Side-chain swaps in a nanobody against a DUF3047 protein

The target is a DUF3047 domain-containing protein from Saccharospirillum.

Target sequence: MKLLTRQRVYIENERHCVTTQRMATRTCINTTLLLILAGLGSTNANTLPLDRIDNWRTHRFVGESTFSWRPEEQTLCMESNGTASARIWEADEPWRLTDTLSWQWQPTRVISEVDQRSREGDDFPGRVYVAVQHPIFFWRSRVLAYVHASDMAVNEHWPNPFTDQFHMWVVSTGDDMSWRSIERSIADDWETAFGDRPERFHAIGLMADSDNSGQSTRLCLRDLSVADTQ

Starting nanobody, numbered sequentially along the chain: EVQLVESGGGLVQAGGSLRLSCAASGFLSRYDAMYWYRQAPGKQRVVVASIIFLFRPNYSNSVKGRFTISRDNAKNTVYLQMNSLKPEDTAVYYCARSVVLGGELISHWGQGTQVTVSS

Structure prediction before any mutation:
């Protein structure tokens, strides 16, 4: 762990600054009090602002799915009723593909009795999209979709039935209403899905949809973050 | 089978505005990429704007900030709002559809609509 180089620099410099102007004879503040500040690691988590879901870019396809922030639970609940829409957060500075994506979600009403690999069953109570937009050849843009499926196994994955530029990946399954913790190595999943490793990804999307089956869905999500954990 | 029909072209003075519409007949998936191209007299047909699922609309440098592409899936229609028009914007404007996001293949073209901007 590269713990101390930055910590040492701050301790030396800041303590010298405090002592120089007020009095040449005064004792520096004990560096022991600053050890707690140096405990911050190099792991940087960027928690996405689910509480500001209304500031996310809306992408509506059929009607509008509901995205509701619940402050007391610190959760975002997504509902669809024969609808399909997404909320997209675009990074000011793109994330590295080697970053880790994590979140928790709780399905409370899932899709039933359809083949979710098919066009007719391409409906999910929750999708977390990872998007790479090519800056010049934008038709090379691609999307990896992490989904909650009803009857599939975790880690089943397939090209979206409408376009192979979208790849679907099951990260949780079933109708049990427990909270599930998801943590994904985007680079590894992307390479499996698409066969390459772009350096960065540019957007995260949230979608709830049931426009193909006409059913109703509900899923709640929290703690969506991107972390540089190597 | 999808057919694309453009409308809204015409003659306008420089600085003016026009709104182009592209009505699609037949099924248009939300995943279909939609484009506006233009072809000025004596020049090659070039992309002006694109709208693709989950991505921000994209624009050529010559129109960025002045033109806006939008899509209404309920009406199967794509729009191009053109503001602050310049004589250099004079061209036939084409609506286009691709069913393959990563492909160079445009699967469907409209017939085109003439836009003429007088100085």
């Amino acid at each position: 762990m590269k713990l101390l180089t930055r910590q040492r620099v701050y301790i030396e410099n800041e303590r010298h600054c405090v002592t120089t102007q007020r009095m040449a004879t005064r004792t520096c503040i004990n560096t022991t009090l600053l050890l707690i500040l140096a405990g911050l690691g190099s792991t940087n988590a960027n928690t996405l602002p689910l509480d500001r879901i209304d500031n996310w870019r809306t992408h509506r396809f059929v009607g509008e799915s509901t995205f509701s922030w619940r402050p007391e639970e610190q959760t975002l609940c997504m509902e669809s009723n024969g609808t399909a829409s997404a909320r997209i957060w675009e990074a000011d500075e793109p994330w590295r593909l080697t970053d880790t994506l994590s979140w928790q979600w709780q399905p409370t009403r899932v899709i039933s009795e359809v083949d979710q690999r098919s066009r007719e069953g391409d409906d999910f109570p929750g999708r977390v999209y990872v998007a790479v937009q090519h800056p010049i050849f934008f038709w090379r843009s691609r999307v990896l979709a992490y989904v909650h499926a009803s009857d599939m196994a975790v880690n089943e994955h397939w090209p979206n039935p409408f376009t192979d530029q979208f790849h679907m990946w099951v990260v949780s399954t079933g109708d049990d209403m427990s909270w599930r913790s998801i943590e994904r190595s985007i680079a590894d999943d992307w390479e499996t899905a698409f066969g390459d490793r772009p350096e960065r990804f540019h957007a995260i999307g949230l979608m709830a949809d049931s426009d193909n089956s006409g059913q109703s869905t509900r899923l709640c999500l929290r703690d969506l973050s991107v972390a540089d954990t190597q | 089978e999808v057919q694309l029909v453009e409308s809204g072209g015409g003659l306008v003075q420089a600085g003016g505005s026009l709104r182009l519409s592209c009505a699609a007949s037949g099924f248009l998936s939300r995943y279909d990429a939609m484009y506006w191209y233009r072809q000025a007299p004596g020049k090659q047909r070039v992309v002006v704007a694109s709208i693709i699922f989950l991505f921000r609309p994209n624009y050529s440098n010559s129109v960025k900030g002045r033109f806006t592409i939008s899509r209404d899936n309920a009406k199967n229609t794509v729009y191009l709002q053109m503001n602050s028009l310049k004589p250099e914007d004079t061209a036939v404007y084409y609506c286009a559809r691709s069913v393959v996001l990563g492909g160079e293949l445009i699967s469907h073209w409209g017939q085109g609509t003439q836009v003429t901007v007088s100085s």

Every structure and outcome here is computed, and none has been confirmed by experiment.

1. We begin with S50D and F55L in CDR2, and the variant underperforms in silico. In the starting binder, Ser50 rests against target Phe138, while Phe55 lies against target Ala131, Val132, Gln133, Ser141 and Val143. A charge beside an aromatic ring could be costly, as could a smaller side chain at 55, but the variant cannot be placed reliably and the cause stays open. The start remains our working design.

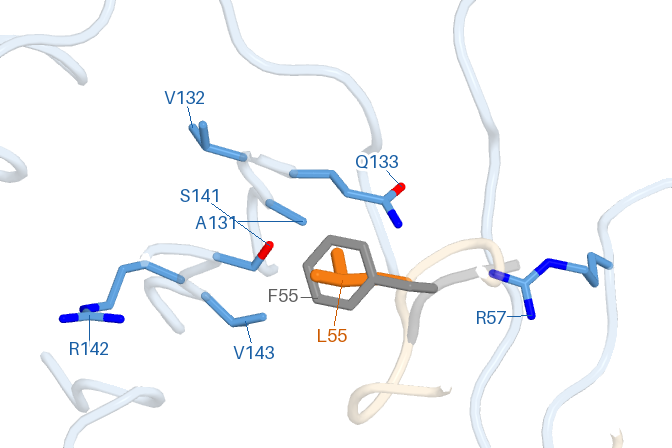
F55L beside target Ala131, Val132, Gln133, Ser141 and Val143, with the old side chain gray, the new one orange and the target blue. In every panel, a dashed line is a polar contact in that particular model; a bond that most other predictions lack is treated as absent in the text.

2. With E104G in CDR3, predicted affinity is essentially unchanged. Glutamate only grazes target Trp139, and glycine does the same, suggesting that this side chain contributes little. We keep Glu104.

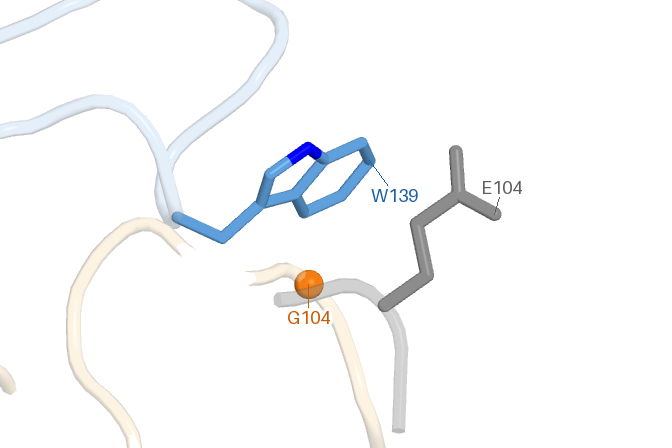
E104G near target Trp139.

3. Pairing L54I with N58F in CDR2 has a roughly neutral predicted effect. The binder shifts, and residue 54 keeps its backbone hydrogen bond to target Arg57 but loses the one to His59. Binder Asn58 leans on target Phe138, whereas its replacement finds no lasting partner. Contacts come and go elsewhere, perhaps cancelling out, and the pair is set aside.

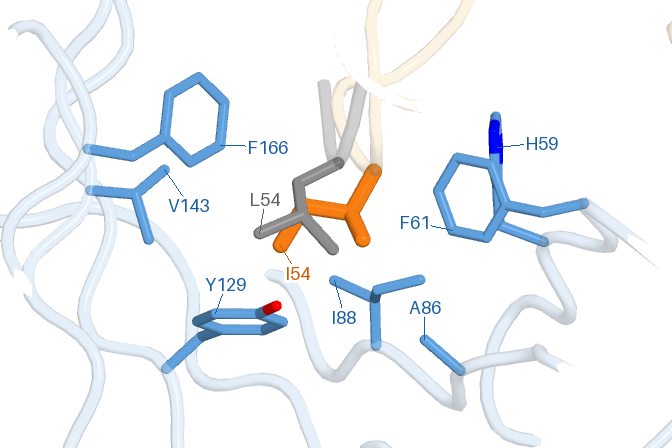
L54I among target His59, Phe61, Ile88 and Tyr129.

4. Next comes A33N in CDR1, which is predicted to bind more tightly. Alanine makes no consistent contact, but the longer, polar asparagine hydrogen-bonds to target Gln165. Pairing the two amides plausibly explains the gain, although the binder also shifts, moving its Phe53 off target Met207 and against Val143 and Gln165. A33N enters the working design.

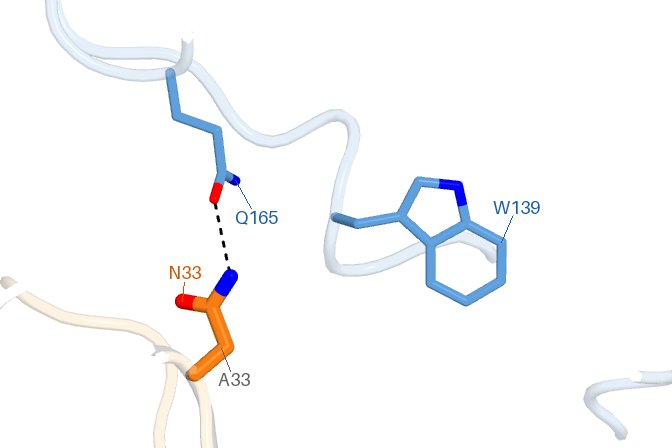
A33N with target Trp139 and Gln165, the old binder laid onto the new pose.

5. L101F in CDR3 is strongly disfavored by the calculation. Leucine merely brushes target Arg119 and the loop from Pro161 to Asp164, and the phenylalanine variant has no dependable binding arrangement. A rigid ring may not fit here, but such light contacts do not explain so large a loss. Leu101 stays.

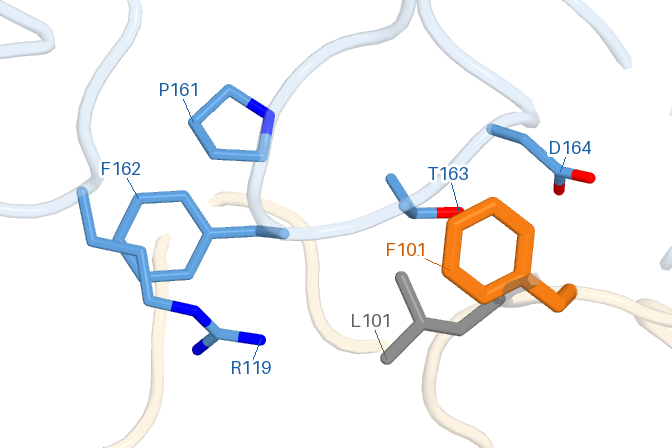
L101F near target Arg119 and Pro161 through Asp164.

6. For V100S in CDR3, predicted affinity decreases. Valine nestles against target Trp139, Asp164 and Gln165, while its backbone hydrogen-bonds to Thr163 and Asp164. With serine the binder moves, and only faint contact with that loop remains. The branched, nonpolar side chain probably helps seat the backbone, and we retain it.

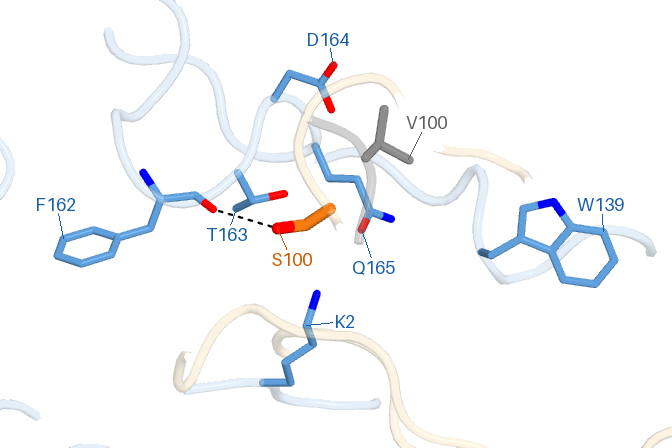
V100S beside target Trp139, Thr163, Asp164 and Gln165.

7. Combining N33D in CDR1 with S98G in CDR3 has a strongly negative predicted effect. In the working design, Asn33 bonds to target Gln165 and Ser98 skims target Trp139. Aspartate removes the amide's hydrogen-bond donor and adds a charge, while glycine may loosen CDR3. No trustworthy complex emerges, so either could be responsible, and both are dropped.

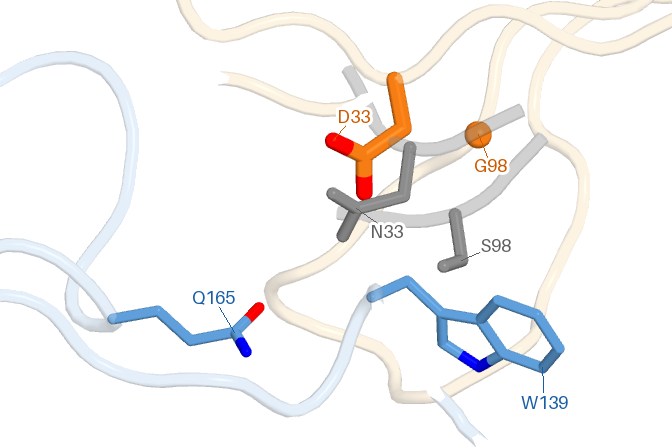
N33D and S98G with target Trp139 and Gln165.

8. The V100R variant is predicted to bind much more weakly. The binder shifts, and valine's packing and backbone bonds give way to a glancing contact with target Asp164. Since both small, polar serine and long, charged arginine lose these interactions, the position appears to want a compact hydrophobic group. Val100 stays.

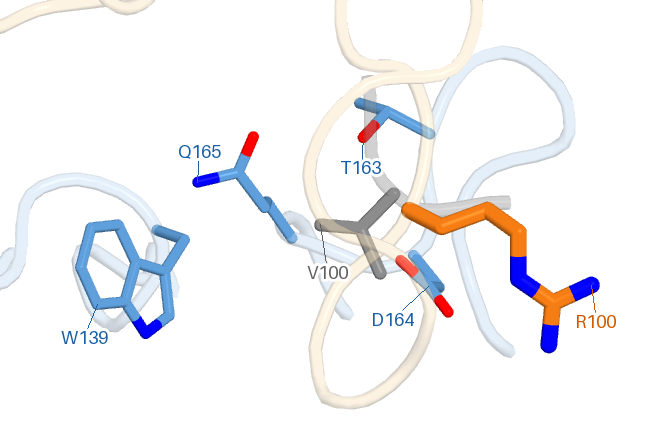
V100R alongside target Trp139, Thr163, Asp164 and Gln165.

9. G102Y in CDR3 underperforms badly in silico. The glycine backbone hydrogen-bonds to target Asp164; tyrosine loses that bond and only brushes target Trp139 and Arg142. The loop may need glycine's small size or its unusual backbone angles. New contacts in CDR1 do not compensate, so we keep Gly102.

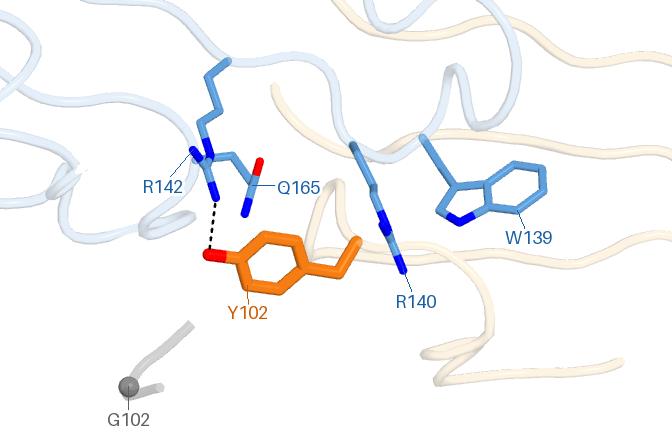
G102Y near target Trp139, Arg140 and Arg142, the old binder laid onto the new pose.

10. Now L54I appears alone, and predicted affinity increases. Isoleucine retains the backbone bond to target Arg57 and the packing against Phe61 and Val143, but gives up His59, Tyr129 and Phe166. The contacts do not explain the gain, though a side chain branched near the backbone may suit an extended conformation beside the target's strand. Variant 3 included N58F and lacked A33N, and either difference could account for its neutral result. L54I joins the working design.

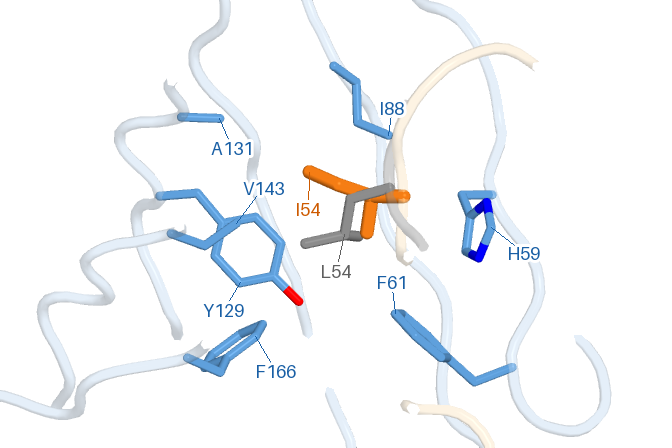
L54I amid target His59, Phe61, Tyr129, Val143 and Phe166.

11. Together, F53S in CDR2 and G102L in CDR3 are heavily disfavored by the calculation. Serine removes a ring that lies against target Val143 and Gln165, and leucine replaces the glycine bonded to target Asp164. The variant's placement is uncertain. Bulk at 102 is suspect after G102Y, but losing the ring may matter too. Neither swap is kept.

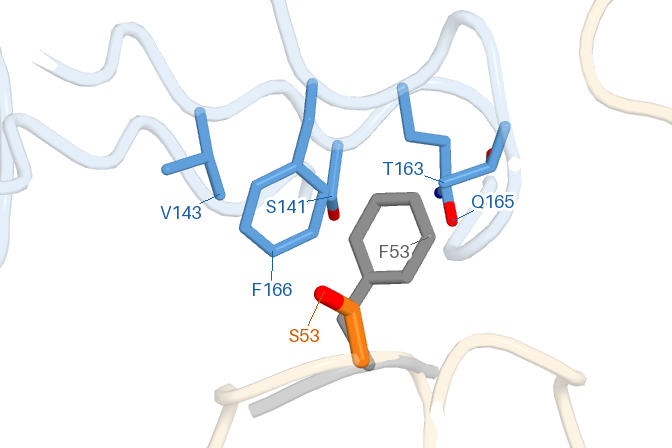
F53S beside target Val143, Gln165 and Phe166.

12. The CDR1 pair R30Y and Y35L outperforms the working design in silico. Binder Arg30 forms salt bridges with target Asp122 and Asp211 but sits near the target's positive Arg127. Tyrosine keeps the contact with target Phe61, adds Val62 and hydrogen-bonds to Asp211, plausibly improving packing while relieving repulsion. At 35, leucine meets target Phe138 just as tyrosine does. We cannot divide the credit, and both swaps go forward.

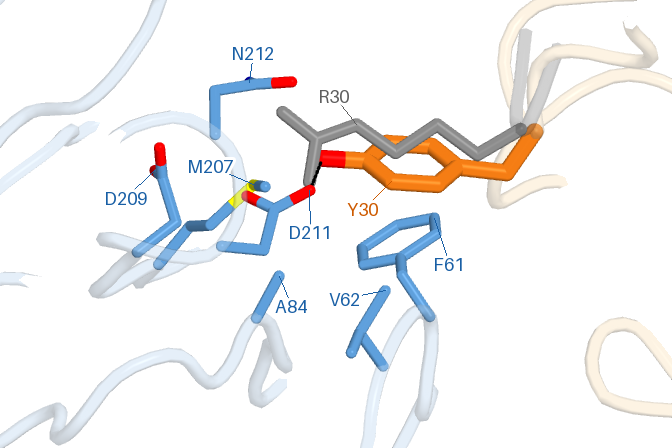
R30Y with target Phe61, Val62 and Asp211.

13. The predicted effect of N33F is negative. Phenylalanine lies against target Phe138, Trp139 and Gln165, but cannot make asparagine's hydrogen bond to Gln165. As the comparison with alanine also suggests, that polar link seems valuable, here more so than added hydrophobic contact. Asn33 remains.

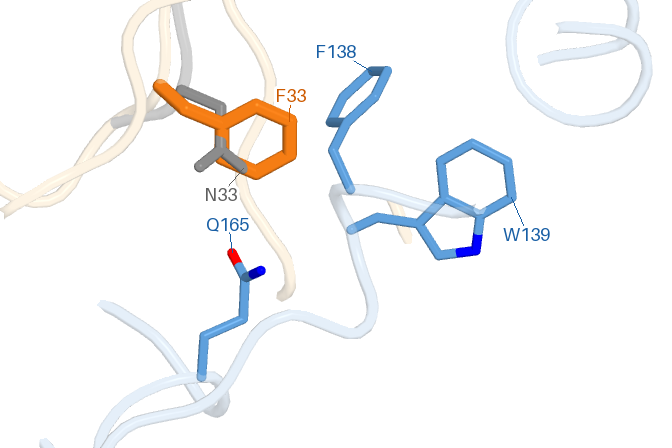
N33F with target Phe138, Trp139 and Gln165, the old binder laid onto the new pose.

14. L105V in CDR3 leaves predicted affinity about where it is. Leucine spans target Phe138 and Trp139, while the shorter valine reaches only Trp139. The position seems to tolerate a smaller hydrophobic group, but with no clear gain we keep Leu105.

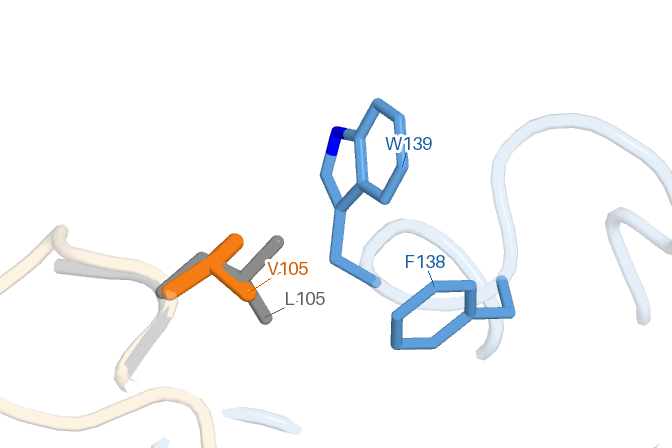
L105V near target Phe138 and Trp139, the old binder laid onto the new pose.

15. With Y30E and F53Y, the nanobody is predicted to bind more weakly. Glutamate still touches target Phe61 but loses Val62 and the bond to Asp211, whose negative charge may repel it. Binder Tyr53 preserves the packing against target Phe61, Val143 and Phe166, yet lacks the backbone bond to His59. Either swap could contribute, and both are discarded.

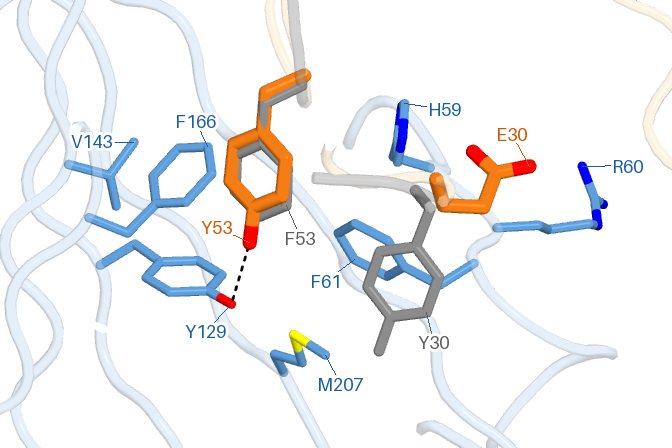
F53Y and Y30E among target His59, Phe61, Val143 and Phe166.

16. Predicted affinity decreases with Y31A in CDR1. Tyrosine hydrogen-bonds to target Asp122, Arg127 and Asn160 and fits against Phe162, Thr163 and Phe166. Alanine keeps only the contacts with Phe162 and Thr163, and the binder shifts. A methyl group apparently cannot replace this mix of reach and polarity, so Tyr31 stays.

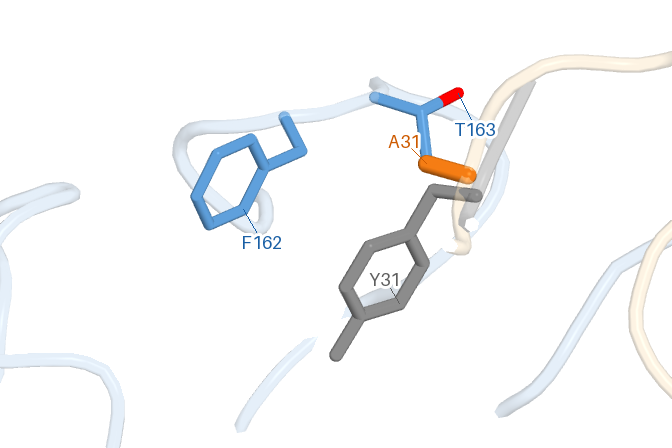
Y31A beside target Phe162 and Thr163, the old binder laid onto the new pose.

17. The calculation disfavors Y31N in CDR1 combined with R56S in CDR2. Asparagine, though polar, makes none of tyrosine's hydrogen bonds and retains only target Phe162. Serine trades arginine's salt bridge with target Glu90, and its like-charge approach to Arg57, for hydrogen bonds to both. Y31A makes position 31 a likely cause, but R56S is never tested alone. The working design is unchanged.

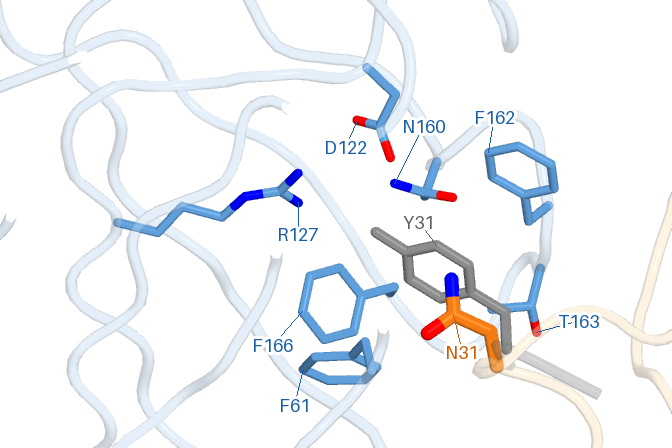
Y31N with target Asp122, Arg127, Asn160 and Phe162.

The best design overall is variant 12, which carries R30Y, A33N, Y35L and L54I. It far outperforms the start in silico, and its interface is modelled with confidence.

Final sequence: EVQLVESGGGLVQAGGSLRLSCAASGFLSYYDNMLWYRQAPGKQRVVVASIIFIFRPNYSNSVKGRFTISRDNAKNTVYLQMNSLKPEDTAVYYCARSVVLGGELISHWGQGTQVTVSS

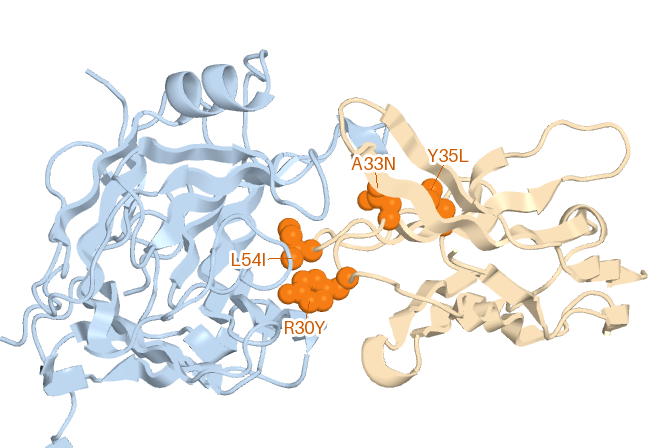
The whole final complex, with the target pale blue, the binder pale orange and the side chains changed by R30Y, A33N, Y35L and L54I as orange spheres.

So what does this target want? In CDR1, the predictions favor neutral side chains that both pack and hydrogen-bond: Tyr31 reaching target Asp122, Arg127 and Asn160, and Asn33 meeting target Gln165. Binder Tyr30, by target Phe61 and Asp211, and Leu35, on target Phe138, are supported only as a pair.

In CDR2, they favor a hydrophobic run of Phe53, Ile54 and Phe55 across the target's strands, with backbone bonds to target Arg57 and His59, though only the isoleucine is tested alone. In CDR3, they favor compact Val100 and small Gly102, whose backbones bond to target Asp164.

The calculations tolerate glycine at binder position 104 and valine at 105. They argue against serine or arginine at 100, aromatic rings at 33, 101 or 102, and shortening Tyr31. New acidic residues at 30, 33 or 50 also deserve caution, although each appears only alongside another swap.